Designing a minibinder against a cupin barrel protein

A tyrosine on a loop of the target, the Cupin 2 conserved barrel domain protein from Fusobacteriales, marks a site that mixes hydrophobic side chains, glycines and charged residues. An 81-residue minibinder meets this site mainly through its second helix.

Target sequence: MVIKSEKAEKMVSEKPRGGKGIIINNRYLDSHELDNNLQGFYVNELEPSGEIGYHMHEGEEEIYYVLEGNGIILDNGKEVPIEKGDVIYTKSGESHGMINTGKEPLKFIGFIVKK

Starting binder: MSEEERAREVLREFLRGERRKKAESMVNYIRIMLRRGERDLRDLIERVAAGGELSEDEARAYVIAGILAERDPDFLEKLLQ

Backbone model:
Amino acid sequence: MVIKSEKAEKMVSEKPRGGKGIIINNRYLDSHELDNNLQGFYVNELEPSGEIGYHMHEGEEEIYYVLEGNGIILDNGKEVPIEKGDVIYTKSGESHGMINTGKEPLKFIGFIVKK
Amino acid sequence: MSEEERAREVLREFLRGERRKKAESMVNYIRIMLRRGERDLRDLIERVAAGGELSEDEARAYVIAGILAERDPDFLEKLLQ
């Protein structure tokens, strides 16, 4: 099955996870369509100076893959720069946040695996 | 009890519990935000409360602890002694 990008559900949110600015989440798969532990698959865009608020994952893990732009991950209370090609893996019980430090949208794949 | 004394009590309880790593990471997140120039402490309290699933009083205590930890790098270590 091929899911065309124009069929993705575009969701626009302010202050994601209590952060700042606007994020666009393009959802290709959600938990209702899946017969496995995958909770969703997203292509996300965080606006310049935008932030995903620092939060903890419980009962699930999250993986990001950076497509474009530059930013910082707040990885379990550590500030780590990220750029195109980087993978961010946050396990259940861990916390992360994200800051777009660039002048372009920070684009990344996100998917969540339920434990 | 002063705000500082209350913050010490709240943090001491979290740091002694099974959630110690989560508590330390939240304090460190606050320190990073302060170093990056965050000055709206009410907004920071709200963000901490949301992200940590904390009461406003708990989140305020965390923010105070972050401020104290910035002033004294040994703050968390001393609090556990």

All structures and binding outcomes here are computed rather than measured. Each candidate makes replacements in the binder and is compared with the current lead, initially the starting design.

Binder Tyr29, in helix 2, rests against target Tyr54 and Leu74. How would you characterise the impact of Tyr29Phe on the bound state?

Prediction: The bound state is destabilised, and no reliable pose emerges. Only the hydroxyl is removed, so it appears to matter, although the contacts do not show why.

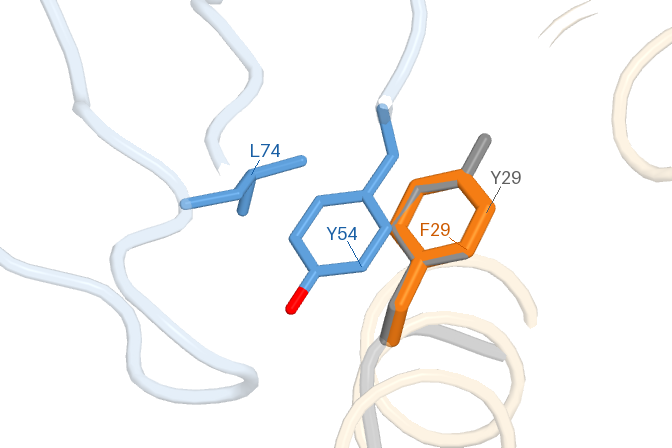
Tyr29Phe is shown with the old side chain gray, the new one orange, and target Tyr54 and Leu74 blue. Each close-up shows one of several predicted models, with close polar atoms joined by dashes; the text follows the consensus of the predictions, so the two can differ.

Binder Met26, in helix 2, touches target Tyr54, while Arg39 (loop), Gly52 (helix 3) and Ile64 (helix 4) of the binder make no lasting contact. Does Met26Leu/Arg39Lys/Gly52Ser/Ile64Val give better predicted affinity than the current lead has?

Prediction: No, affinity is about equal, and the lead stays. Leu26 preserves the contact with target Tyr54, which Ser52 only grazes, so the interface changes little.

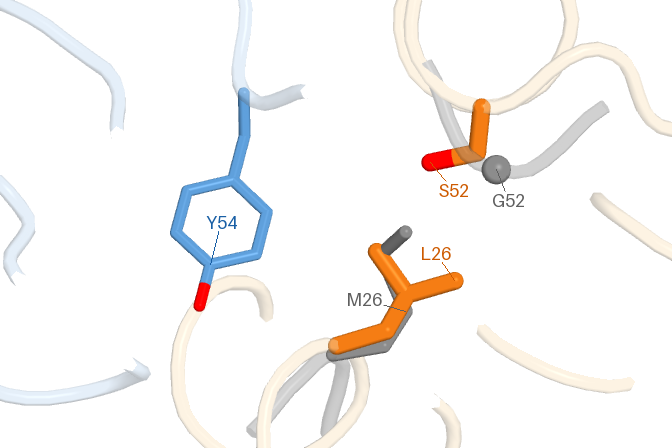
Met26Leu and Gly52Ser are shown beside target Tyr54.

Binder Tyr29, Ile32 and Met33 cover target Tyr54, Leu74 and Ile99 between them. Binder Arg47, in helix 3, forms a salt bridge with target Glu51. Is a colleague right to expect poorer binding from Tyr29Phe/Ile32Tyr/Met33Ser/Arg47Leu?

Prediction: Yes, binding is far poorer, with no dependable pose. Tyr29Phe is unfavorable alone, and disturbing the nearby packing and the salt bridge may compound the loss.

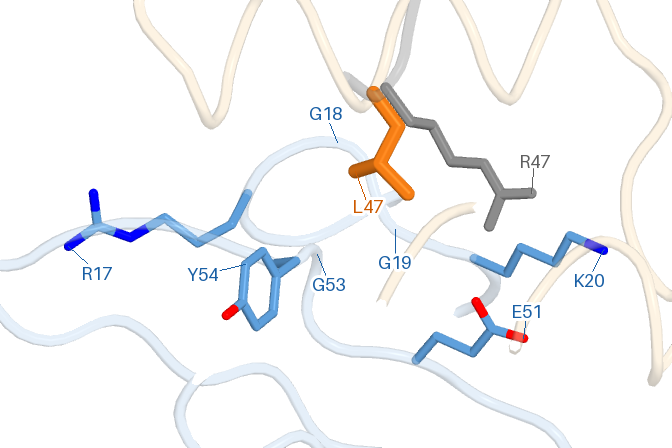
Arg47Leu is overlaid on the earlier pose near target Gly18, Gly19, Lys20 and Glu51.

In helix 2, binder Lys22 pairs with target Glu58 and touches Met56, while binder Arg36 pairs with target Glu79 and touches Ile99. How does Lys22Leu/Arg36Leu compare with the current lead?

Prediction: It probably underperforms the lead, and its placement is uncertain. Leucine can form neither salt bridge, but the two replacements cannot be judged separately.

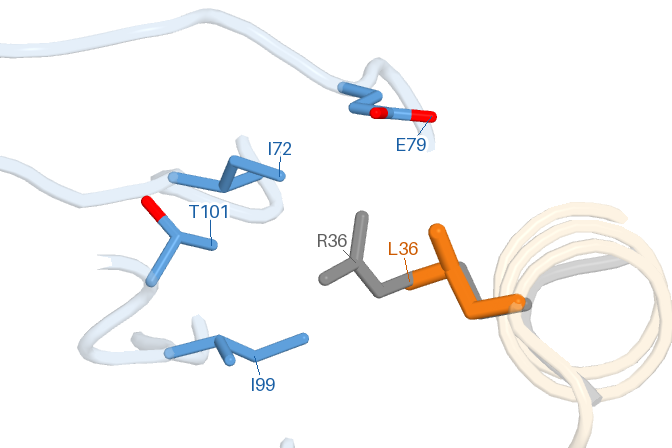
Arg36Leu is shown with target Ile72, Glu79, Ile99 and Thr101.

Binder Ser25, in helix 2, hydrogen-bonds to target Tyr54, and binder Ile32 lies against target Leu74, Lys78 and Glu79. Binder Glu38 and Arg47 pair with target Lys20 and Glu51, respectively. How would Ser25Glu/Ile32Val/Glu38Arg/Arg47Val change engagement with the target?

Prediction: Engagement is essentially unchanged, and the lead is retained. Glu25 loses the hydrogen bond, but Val32 still reaches target Leu74, Arg38 takes over the bridge to target Glu51, and Val47 meets target Gly18, Gly53 and Tyr54. Gains and losses plausibly cancel.

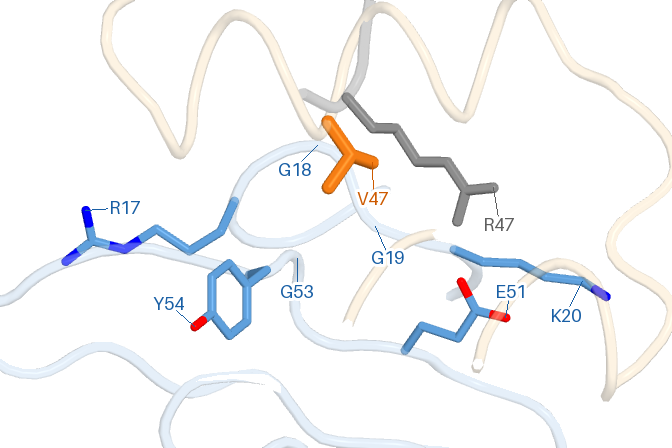
Arg47Val is shown near target Gly18, Glu51, Gly53 and Tyr54.

Binder Glu38 reaches from a loop to form its salt bridge with target Lys20. What does Glu38Gln do to the bound state?

Prediction: Its stability is about the same, so the lead stands. Gln38 has no steady partner, and binder Arg47 leaves target Gly18 and Gly19. The bridge seems dispensable, perhaps because water competes for these charges.

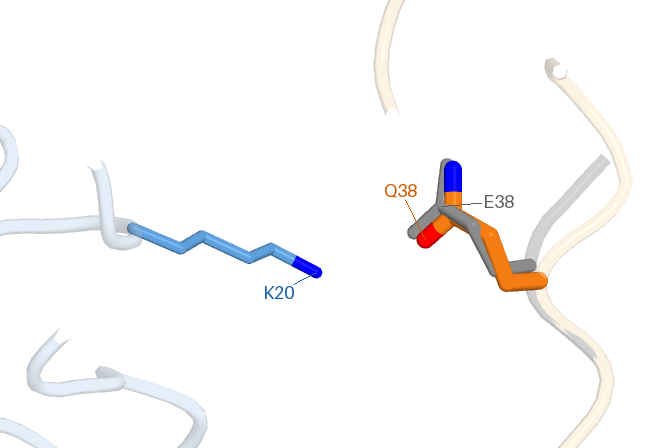
Glu38Gln is shown beside target Lys20.

Binder Met33, in helix 2, sits against target Ile99. Does Met33Asn improve modelled affinity over the current lead?

Prediction: No, affinity is far poorer, and the binder cannot be placed reliably. A short polar amide is probably a poor substitute for methionine on this hydrophobic patch.

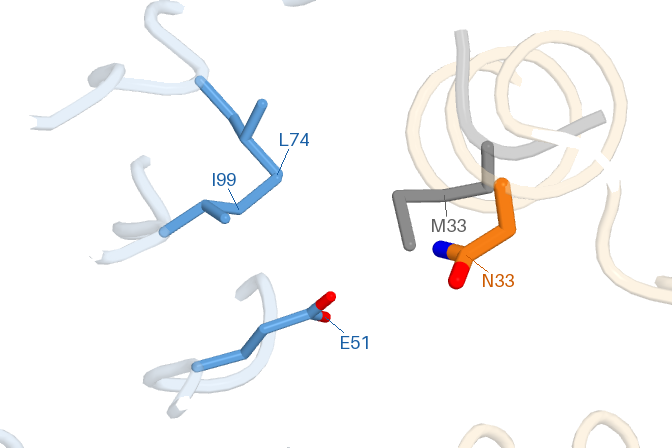
Met33Asn is shown with target Glu51, Leu74 and Ile99.

Binder Lys22, Ser25, Glu38 and Arg47 make polar contacts with target Glu58, Tyr54, Lys20 and Glu51, respectively. Is it true, as a colleague predicts, that Lys22Arg/Ser25Glu/Glu38Leu/Arg47Ile binds more poorly than the current lead?

Prediction: Yes, much more poorly, with no trustworthy pose. Unlike the earlier candidate containing Glu25, this one leaves no arginine at 38 or 47 for target Glu51, which is one possible cause.

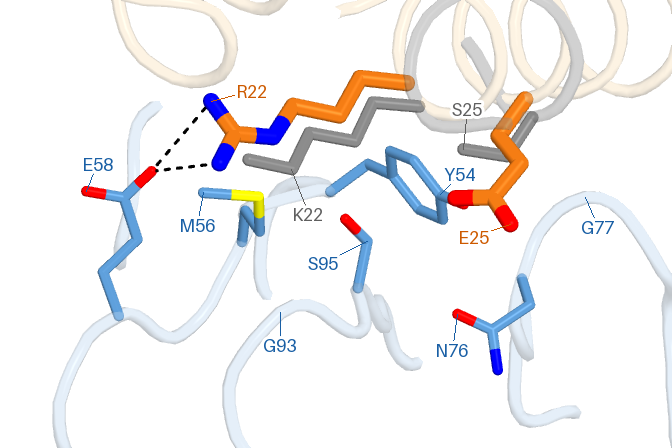
Ser25Glu and Lys22Arg are shown near target Tyr54, Met56, Glu58 and Asn76.

The ring of binder Tyr29 contacts target Tyr54 and Leu74. How does Tyr29Leu fare against the current lead?

Prediction: It probably underperforms by a wide margin, and no clear binding arrangement appears. Since phenylalanine costs less, both the aromatic ring and its hydroxyl seem to contribute.

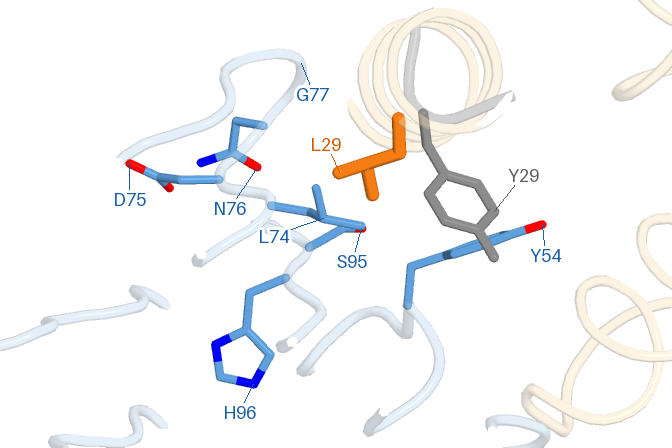
Tyr29Leu is shown among target Tyr54, Leu74, Gly77 and His96.

Binder Lys22 and Arg47 supply salt bridges, Ser25 bonds to target Tyr54, and Met33 covers target Ile99. How would Lys22His/Ser25Leu/Met33Tyr/Arg47Gln change engagement?

Prediction: It greatly weakens engagement, leaving the pose unresolved. Lost polar contacts or a bulky ring at 33 could be responsible.

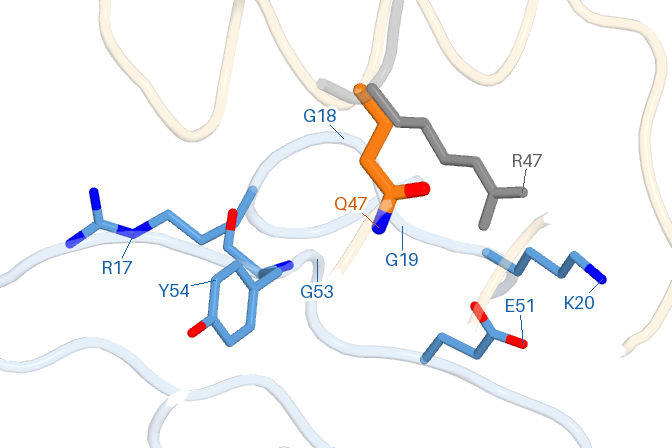
Arg47Gln is shown near target Gly18, Gly19, Lys20 and Glu51.

Binder Ile32, in helix 2, nestles against target Leu74, Lys78 and Glu79. What is the impact of Ile32His on the bound state?

Prediction: The bound state is destabilised and its geometry uncertain. A polar ring probably fits against target Leu74 less well than a branched hydrocarbon does. The starting design remains the lead.

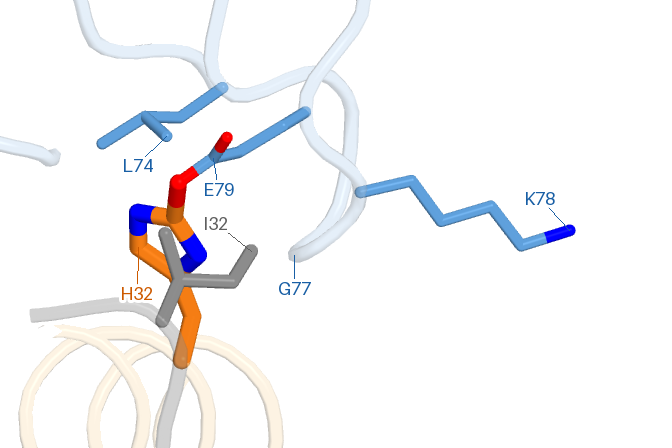
Ile32His is shown with target Leu74, Gly77, Lys78 and Glu79.

Binder Gly52, in helix 3, makes no persistent contact. Does Gly52Met give better computed affinity than the current lead has?

Prediction: Yes, affinity is better, and this candidate becomes the lead. Met52 lies against target Tyr54 and His55, although binder Arg47 loses touch with target Gly19. The long, flexible side chain likely covers surface that glycine and serine can scarcely reach.

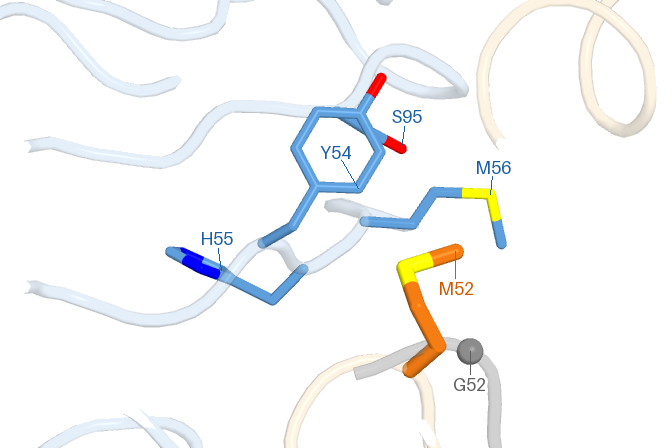
Gly52Met is shown with target Tyr54, His55, Met56 and Ser95.

In the current lead, binder Lys22 touches target Met56 and Gly93 and pairs with target Glu58. A colleague expects Lys22Gln to bind more poorly; do you agree?

Prediction: No, it binds more strongly, and the replacement is kept. Gln22 gives up the salt bridge and hydrogen-bonds to the backbone of target Gly93. A neutral amide may suit this spot because it sheds water more easily than a charged group.

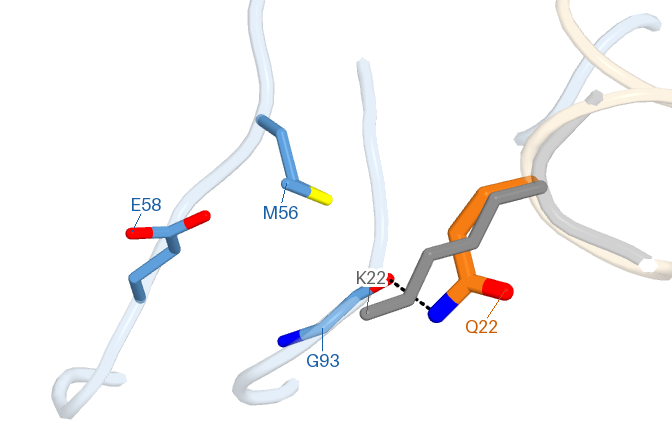
Lys22Gln is shown with target Met56, Glu58 and Gly93.

Binder Met26 rests on target Tyr54, while binder Ala50, in helix 3, only brushes target Arg17 and Gly18. How would you rate Met26Leu/Ala50Val against the current lead?

Prediction: It probably outperforms the lead, and both replacements carry forward. Leu26 stays on target Tyr54, and Val50 settles against target Gly18. Closer packing on that glycine may explain the gain, though neither replacement is tested alone.

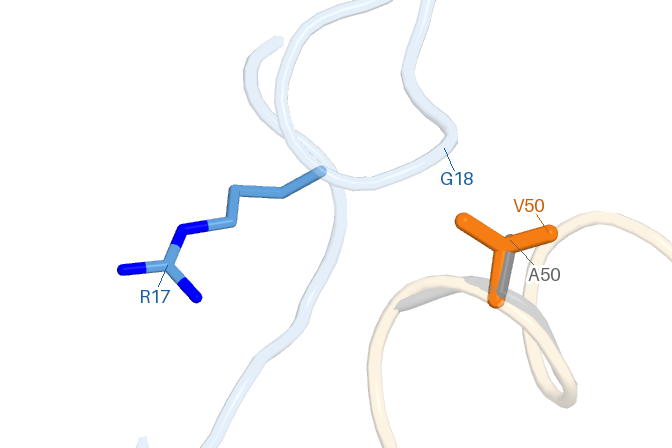
Ala50Val is shown beside target Arg17 and Gly18.

Binder Ser25 hydrogen-bonds to target Tyr54 and touches target Asn76. Binder Gly17 (loop), Glu56 and Tyr62 (both helix 4) lack steady target contacts. How would Gly17Ser/Ser25Gly/Glu56Leu/Tyr62Phe change engagement?

Prediction: It strengthens engagement, and all four replacements join the lead. Gly25 merely skims target Tyr54, Asn76 and Gly77, and the others still have no regular partner. The contacts do not explain the improvement.

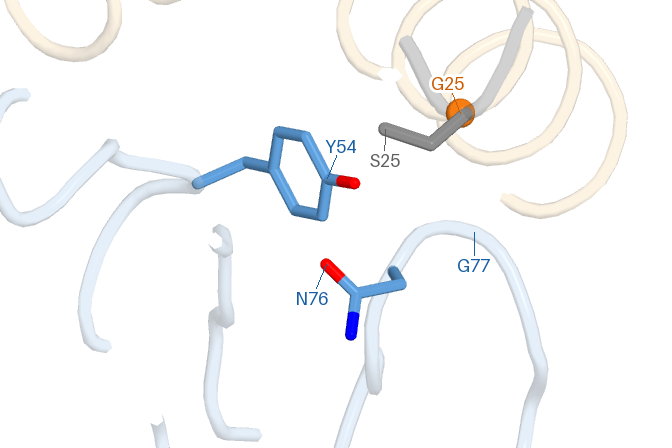
Ser25Gly is shown with target Tyr54, Asn76 and Gly77.

Binder Asn28, in helix 2, leans on target Gly77. How does Asn28Ser affect the bound state?

Prediction: The bound state is practically unaltered, and the lead keeps Asn28. Serine makes the same contact, suggesting that the amide is unnecessary.

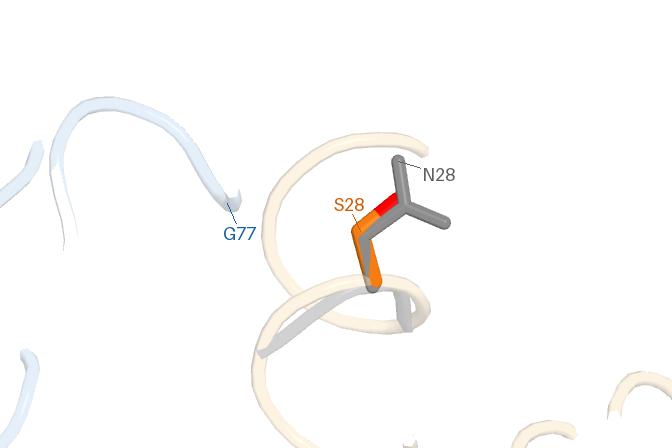
Asn28Ser is shown beside target Gly77.

Binder Leu26 and Met52 both contact target Tyr54, Asn28 meets target Gly77, and Ile32 covers target Leu74, Lys78 and Glu79. Does Leu26Lys/Asn28Asp/Ile32Thr/Met52Gly improve predicted affinity?

Prediction: No, affinity is far poorer, and the lead is unchanged. Lys26 and Gly52 hardly reach target Tyr54. Asp28 touches target Gly77 and Lys78, Thr32 retains target Leu74, and binder Thr32 and Tyr29 hydrogen-bond to the backbone of target Gly77. These bonds apparently cannot repay the lost hydrophobic packing, including that of Met52, which is favorable on its own.

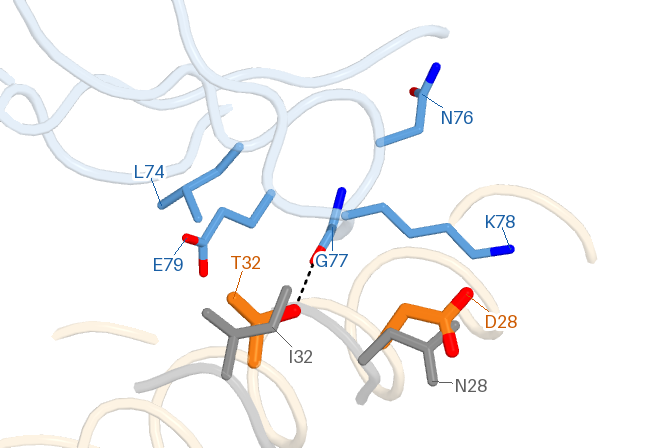
Ile32Thr and Asn28Asp are shown near target Leu74, Gly77, Lys78 and Glu79.

The best design overall carries Gly17Ser/Lys22Gln/Ser25Gly/Met26Leu/Ala50Val/Gly52Met/Glu56Leu/Tyr62Phe. It is predicted to bind far better than the start, with a confidently modelled interface.

Final binder: MSEEERAREVLREFLRSERRKQAEGLVNYIRIMLRRGERDLRDLIERVAVGMELSLDEARAFVIAGILAERDPDFLEKLLQ

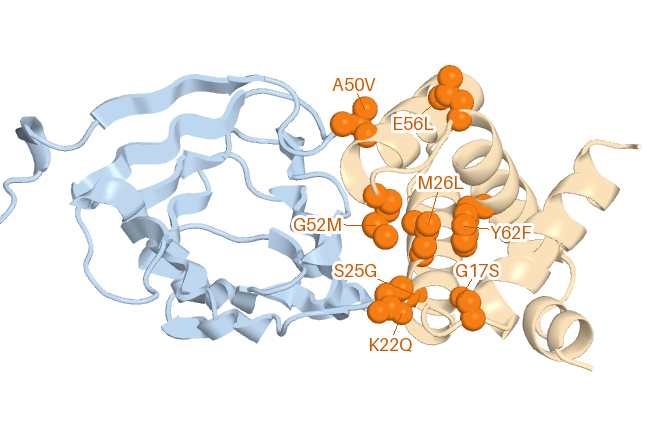
The final complex is shown with the target pale blue, the binder pale orange, and side chains that differ from the start as orange spheres.

The predictions favor a binder that covers target Tyr54, Leu74 and Ile99 with hydrophobic side chains. Helix 2 carries this interface through tyrosine at 29, a branched aliphatic residue at 32 and methionine at 33, supported by leucine or methionine at 26. From helix 3, methionine at 52 extends the packing across target Tyr54 and His55. Valine at 50 and glycine at 25 are favored only as parts of combinations.

Around this core, the predictions favor glutamine at binder position 22, facing the backbone of target Gly93. Keeping arginines opposite target Glu79 and Glu51 looks prudent, although neither is tested alone, while binder positions 28 and 38 tolerate other polar residues. The changes to avoid are removing the ring or hydroxyl at 29, placing polar side chains at 32 or 33, and trading hydrophobic coverage for extra hydrogen bonds.